Student: The target is a glutaredoxin from Hippea, and its site mixes greasy and aromatic side chains with lysines, glutamates and strand backbone. How does a nanobody cover the oily parts while satisfying the polar ones?

Target: MKSIKELPETKGKYVLMFVSNHCPYCRQMEKLMKQIEKDYLDKGIEFYVLNISSNPEIATKYNIMSTPLTYFMNGKEVVGKEMGAVSKRAVELELEELLKAGEFIKKIKKLFGFGKG

Starting nanobody: EVQLVESGGGLVQAGDSLRLSCTASGRTSGIMSMAWFRQAPGKEREFVSVISWFSGKTDYADSVRGRFSISADSAKNTVYLQMNSLKPEDTAVYYCAVSRLLPDTLRTDPSDYNHWGQGTQVTVSS

A model of the two together, with the target as the first chain:
Amino acid sequence: MKSIKELPETKGKYVLMFVSNHCPYCRQMEKLMKQIEKDYLDKGIEFYVLNISSNPEIATKYNIMSTPLTYFMNGKEVVGKEMGAVSKRAVELELEELLKAGEFIKKIKKLFGFGKG
Amino acid sequence: EVQLVESGGGLVQAGDSLRLSCTASGRTSGIMSMAWFRQAPGKEREFVSVISWFSGKTDYADSVRGRFSISADSAKNTVYLQMNSLKPEDTAVYYCAVSRLLPDTLRTDPSDYNHWGQGTQVTVSS
């Protein structure tokens, strides 16, 4: 997982997990995400972690009330959201939904040669 | 994906009240805000009201402020628009819309809304 200080300015697909310093469930979720990341590395999903204890302005800007909080992002769009510690299967279901985001348009572009659009 | 179903439209007289409902189903995880827009024949779609899904903060178009009230029932994935003191100029198709955009701000631009309902007709006769 890549540690960041500000939300990424990407159009791509990514996981964004907010954590804090005194958060036992955060360690559990970080360990789980590191394992899952290996299974999704080649699927174009970046995995980010942002510590709000080190970046309290981010907690205010994005109204982060508790940690861990995980967003499943396609560019600026929240495709999915998980609060607290969740199972591996719950994360995998969210990741499969994230992979589907924009797939109809991508499939149309590939089929008709518009993949540079 | 998410599906939005509006209900509660109809024909009423000026001065009457009407309550619209919009229920989200399917992929409701990641909803950040819900809004009502309206479109009269020959006019552009215009903002009516918005509610932030988690904070409960609201905003209104000036033309409806004080007459319309937006609320949410998160347990039912439903937002409501209470429309009081209806006027003929409120006649329009009313659309429910969902934004998934981060950060969670009170968005009034239709282009910030990712999913739309089919709309419900409200007709106010004089």

Tutor: Mutants let us explore that, each compared with the parent, the best design so far. All structures and binding effects here are computed, not observed. Numbering runs sequentially along each chain, without an antibody scheme.

Student: Is F54H, in the binder's CDR2, expected to increase affinity?

Tutor: No; little change is expected, so the parent stays. Histidine lies against target Lys81, as phenylalanine does, and adds a hydrogen bond without evident benefit. Binder Arg27 also bonds to target Val79's backbone.

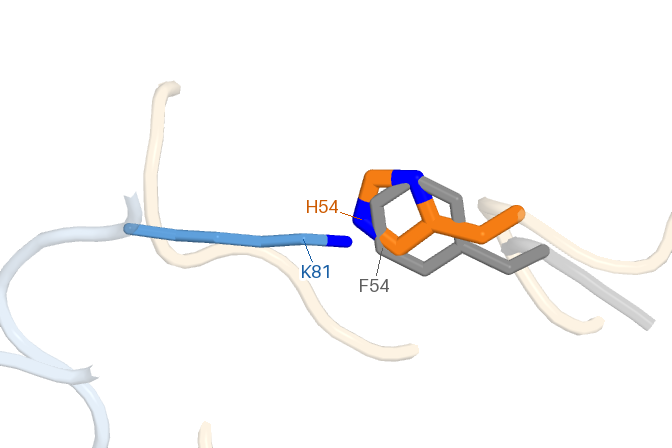
F54H beside target Lys81, with the old side chain gray, the new orange and target residues blue. Each close-up shows one of several predicted models, with close polar atoms joined by dashes; the text counts only contacts that most of the models share.

Student: Tell me whether F54T improves affinity.

Tutor: Yes, predicted affinity improves, making this the parent. Threonine leaves target Lys81, and its backbone hydrogen-bonds to target Asn63. Binder Arg27 gains the same bond as with histidine, so shedding the ring or reaching Asn63 better explains the gain.

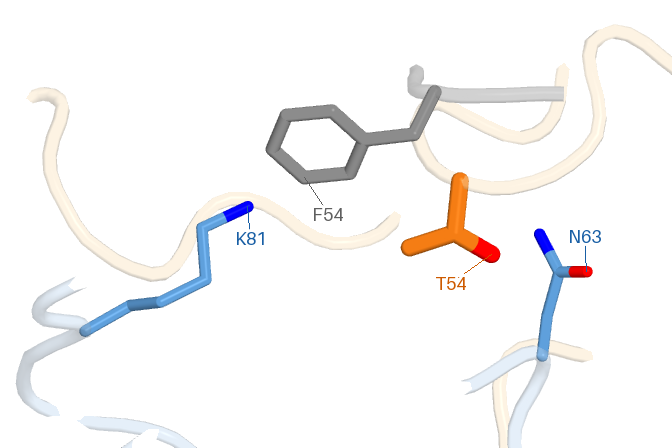
F54T with target Asn63 and Lys81.

Student: What's the effect of R27K, S29G and L101F together?

Tutor: Negative, as modelled. In CDR1, lysine pairs with target Glu97, giving up arginine's links to Glu94 and Val79. Glycine loses serine's hydrogen bonds to target Lys81 and Glu94. Those losses may outweigh the phenylalanine's added contact with target Glu77.

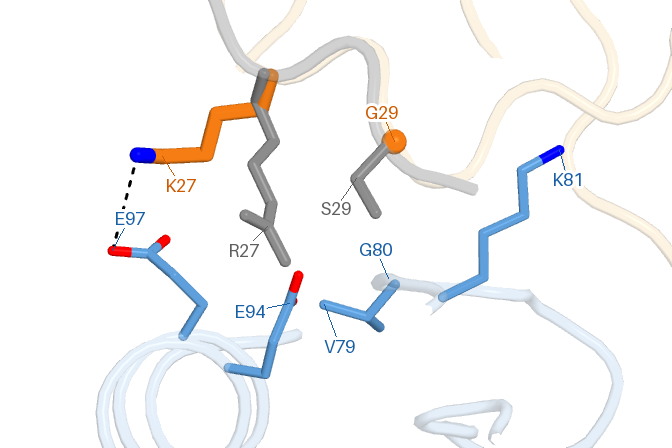
R27K and S29G with target Val79, Lys81, Glu94 and Glu97.

Student: What do G30Y, M32E and N114T do to binding?

Tutor: They greatly weaken predicted binding, leaving no reliable pose. In the parent, binder Gly30 and Met32 sit by target Val78, and binder Asn114 bonds to target Glu77. Bulk or charge near that valine could be responsible, but the mutations aren't separated.

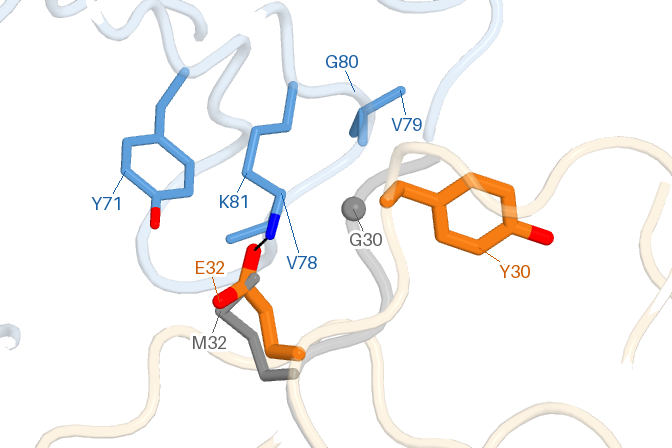
M32E and G30Y with target Tyr71, Val78 and Lys81.

Student: Does R100S, in CDR3, weaken or strengthen binding?

Tutor: It weakens it, by prediction. Serine keeps the backbone-to-backbone bond with target Val78 but loses arginine's packing there and its other bonds to the Val78 and Val79 backbone. New CDR1 contacts apparently don't compensate.

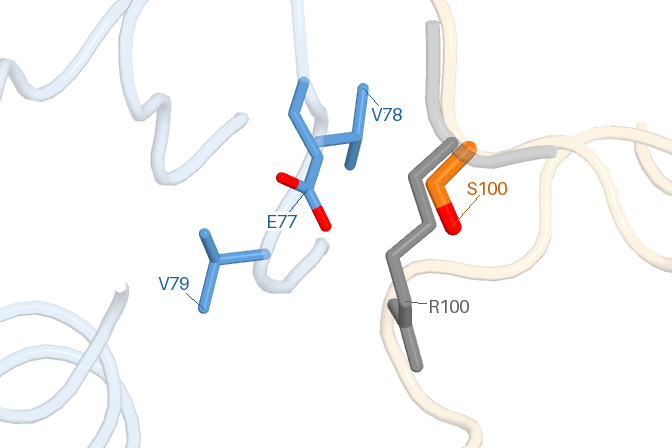
R100S with target Glu77, Val78 and Val79.

Student: Assume D104S were introduced. Is binding predicted to drop?

Tutor: Yes, it's predicted to drop. Serine touches target Lys61 and Tyr62, where aspartate has no stable contact. However, binder Leu102 loses its backbone bond to target Lys76, and binder Pro103 leaves Tyr62, suggesting a costly CDR3 rearrangement.

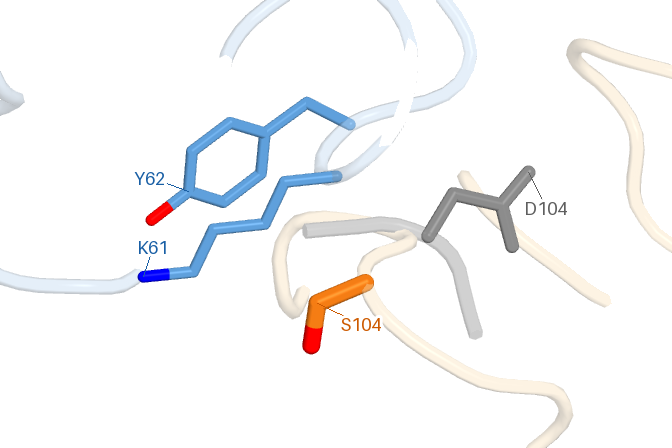
D104S with target Lys61 and Tyr62, the old binder laid onto the new pose.

Student: Is S55K expected to increase affinity?

Tutor: No; a decrease is expected. This CDR2 serine only grazes target Asn63, while lysine rests against it. The contacts don't explain the loss.

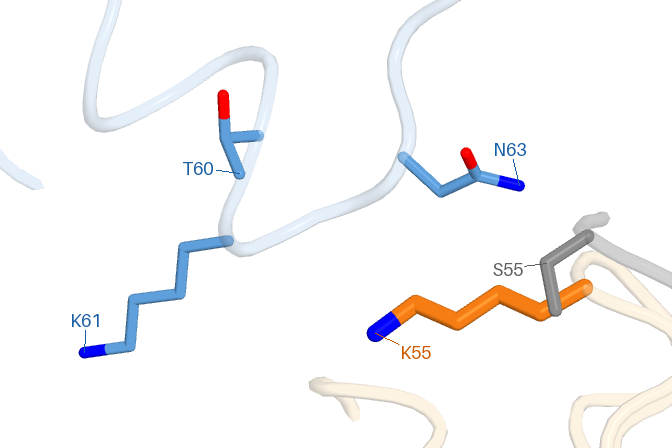
S55K with target Thr60, Lys61 and Asn63.

Student: Does M32F improve affinity?

Tutor: No, predicted affinity drops sharply, and no pose is dependable. Flexible methionine fits against target Val78; a rigid ring presumably cannot, despite being hydrophobic too.

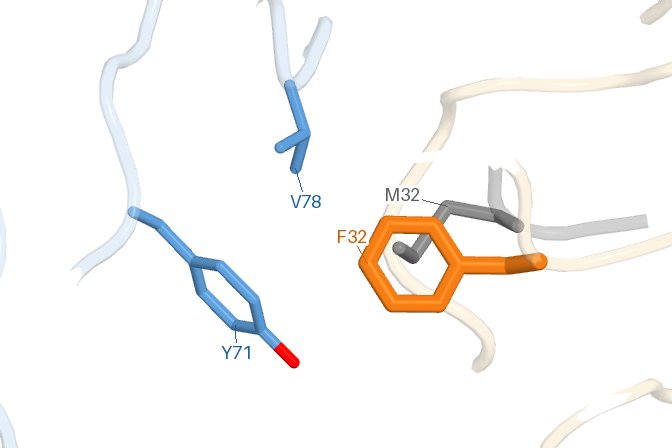
M32F with target Tyr71 and Val78.

Student: What's the effect of R27S?

Tutor: Negative, in the prediction. Arginine forms a salt bridge with target Glu94, lies against Glu97 and bonds to Val79's backbone. Serine holds none of these, probably lacking both reach and charge.

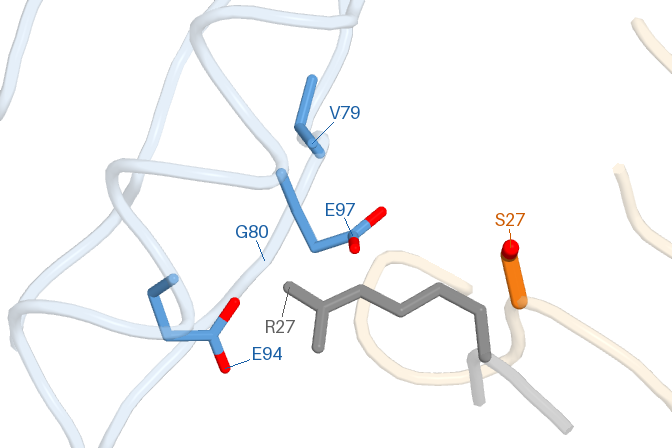
R27S with target Val79, Glu94 and Glu97.

Student: What do G30V, R100S and D104S do together?

Tutor: They strengthen predicted binding, and this mutant becomes the parent. Valine packs against target Val78 and Val79, where glycine hardly makes contact. Binder Ser100 keeps its backbone bond to Val78, and binder Ser104 has no lasting contact. The pose shifts, and binder Ser29 loses its bond to target Lys81. Each serine mutation is unfavorable alone, so valine's packing plausibly helps, though no mutant isolates it.

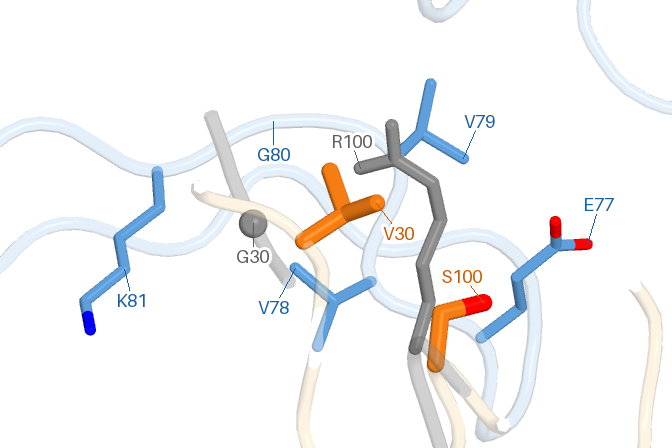
R100S and G30V with target Glu77, Val78, Val79 and Lys81.

Student: Does L101V weaken or strengthen binding?

Tutor: It's predicted to weaken it. This CDR3 leucine lies across target Lys76 and Glu77, whose side chains offer hydrocarbon stems beneath their charges. Valine touches only Lys76 and seems too short.

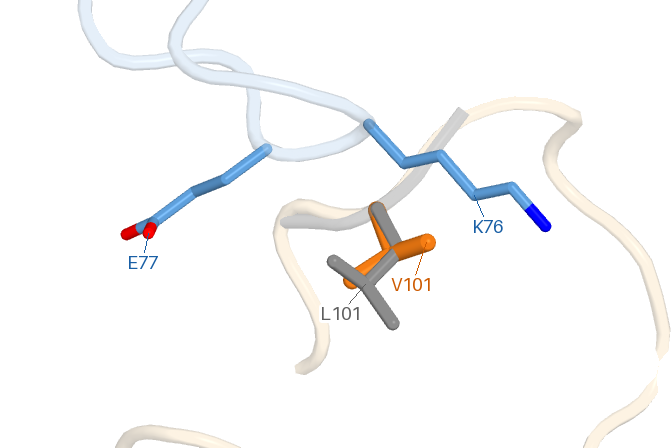
L101V with target Lys76 and Glu77.

Student: Suppose S29G, V30L and L101F were introduced. Is binding predicted to drop?

Tutor: Yes, steeply, though the contacts don't show why. Glycine, like serine, just brushes target Lys81. Leucine retains valine's partners and adds target Gly80, while phenylalanine still covers target Lys76 and Glu77. The larger side chains may fit poorly.

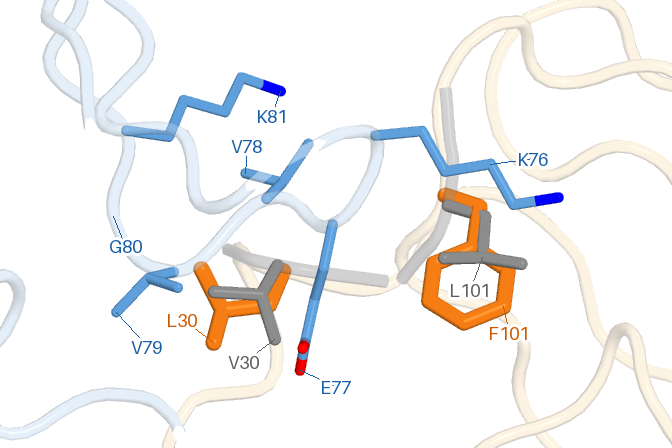
V30L and L101F with target Lys76, Glu77, Val78, Val79 and Gly80.

Student: Is N114K expected to increase affinity?

Tutor: No; a decrease is expected. In CDR3, asparagine's hydrogen bond to target Glu77 becomes a salt bridge, while binder Ser104 replaces Pro103 against target Tyr62. An exposed ion pair may not repay the cost of shedding water and restraining lysine.

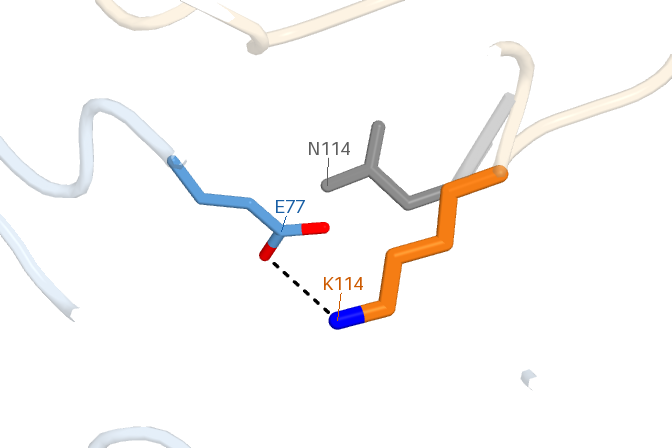
N114K with target Glu77.

Student: Tell me whether P103S improves affinity.

Tutor: Yes, modelled affinity improves, and this becomes the parent. Serine mostly gives up proline's contact with target Tyr62, but binder Ser104 settles against Lys61 and Tyr62, and binder Ser100 hydrogen-bonds to target Glu77. Binder Leu102 leaves target Val78. Removing proline's constraint may let CDR3 seat better.

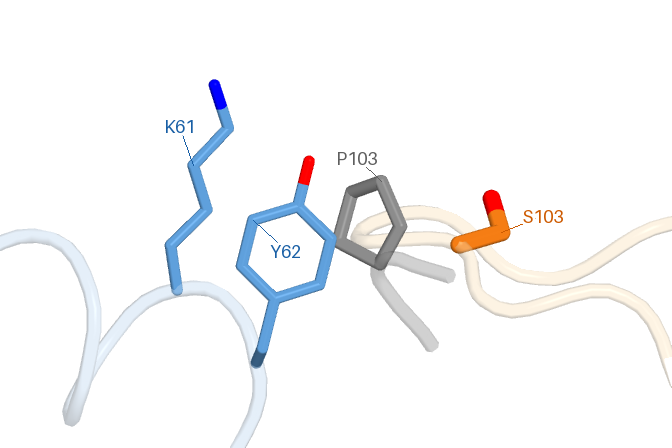
P103S with target Lys61 and Tyr62.

Student: What's the effect of M32E?

Tutor: Negative, as computed. Glutamate still touches target Val78 and gains a salt bridge to Lys81, but loses methionine's packing against Tyr71. This hydrophobic patch probably tolerates charge poorly.

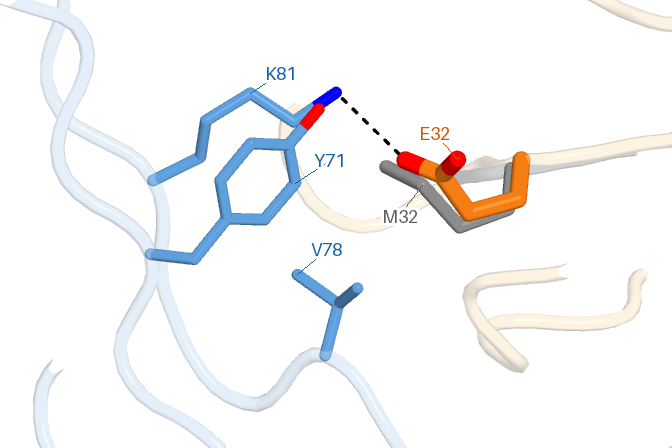
M32E with target Tyr71, Val78 and Lys81.

Student: What do S55L, L102M and D112W do to binding?

Tutor: They weaken predicted binding substantially. Leucine at 55 trades target Asn63 for Tyr62. Methionine keeps target Tyr62, Tyr71 and Met73 but exchanges Leu7 for Val78. Tryptophan reaches target Lys76, where aspartate has no steady hold. CDR1 also rearranges, losing contacts with target Val79 and Tyr71, so no single mutation can be blamed.

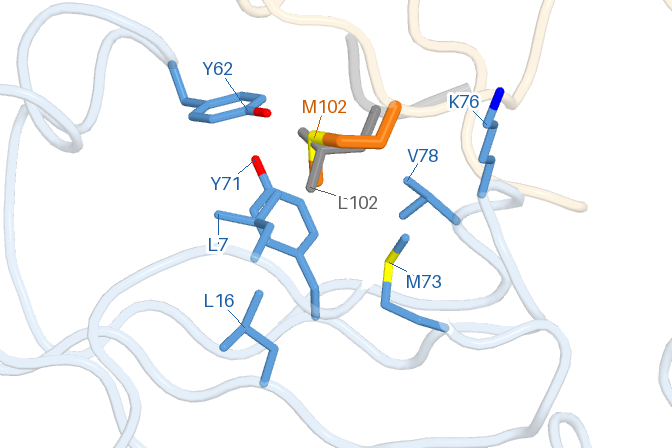
L102M with target Leu7, Tyr62, Tyr71, Met73 and Val78.

Student: Do S29V, L101E and S103A weaken or strengthen binding?

Tutor: They're predicted to weaken it. Valine loses serine's faint contact with target Lys81, glutamate keeps target Lys76 but leaves Glu77, and alanine, like serine, skims target Tyr62. The pose shifts, and binder Arg27 loses target Glu94 and Val79. Repulsion from Glu77 could contribute.

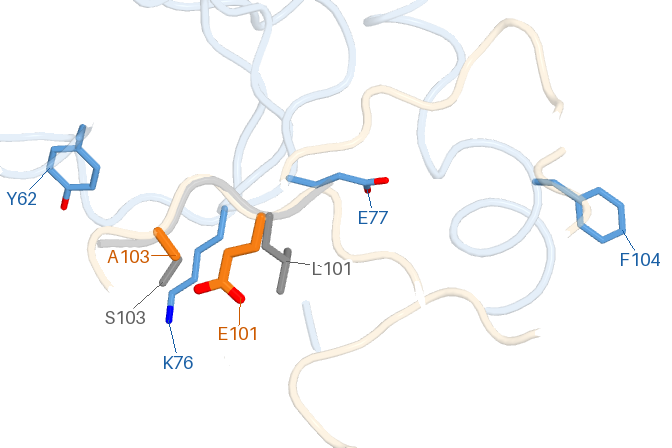
L101E and S103A with target Tyr62, Lys76 and Glu77.

Student: Which design comes out best?

Tutor: The one carrying G30V, F54T, R100S, P103S and D104S. It is predicted to bind far better than the start, with a confidently modelled interface.

Final nanobody: EVQLVESGGGLVQAGDSLRLSCTASGRTSVIMSMAWFRQAPGKEREFVSVISWTSGKTDYADSVRGRFSISADSAKNTVYLQMNSLKPEDTAVYYCAVSSLLSSTLRTDPSDYNHWGQGTQVTVSS

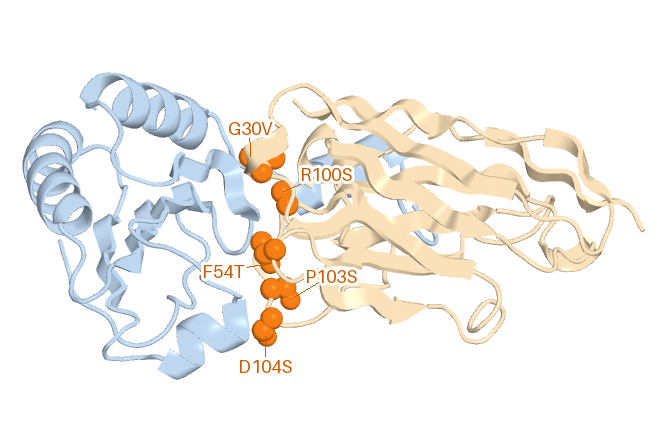
The final complex, target pale blue and binder pale orange, with side chains that differ from the start as orange spheres.

Student: So what does this target want from a binder?

Tutor: The predictions favor well-fitted hydrophobic side chains around the target's Glu77 to Val79 strand. On the binder, that means valine at 30 against Val78 and Val79, methionine at 32 against Tyr71 and Val78, and leucine at 101 across Lys76 and Glu77. Binder Leu102 sits among target Leu7, Tyr62, Tyr71 and Met73, and backbone bonds from binder positions 100 and 102 secure CDR3.

Around that core, they favor binder Arg27 reaching target Glu94, binder Asn114 bonding to target Glu77, and small polar residues at 54 and 55 near target Asn63. Serines suit 100, 103 and 104 in this combination, although those at 100 and 104 hurt singly in an earlier parent.

They argue against a ring or charge at binder position 32, shortening 27 or 101, lysine at 55 or 114, and, less certainly, anything larger than valine at 30. An added salt bridge alone is no reason to expect tighter binding.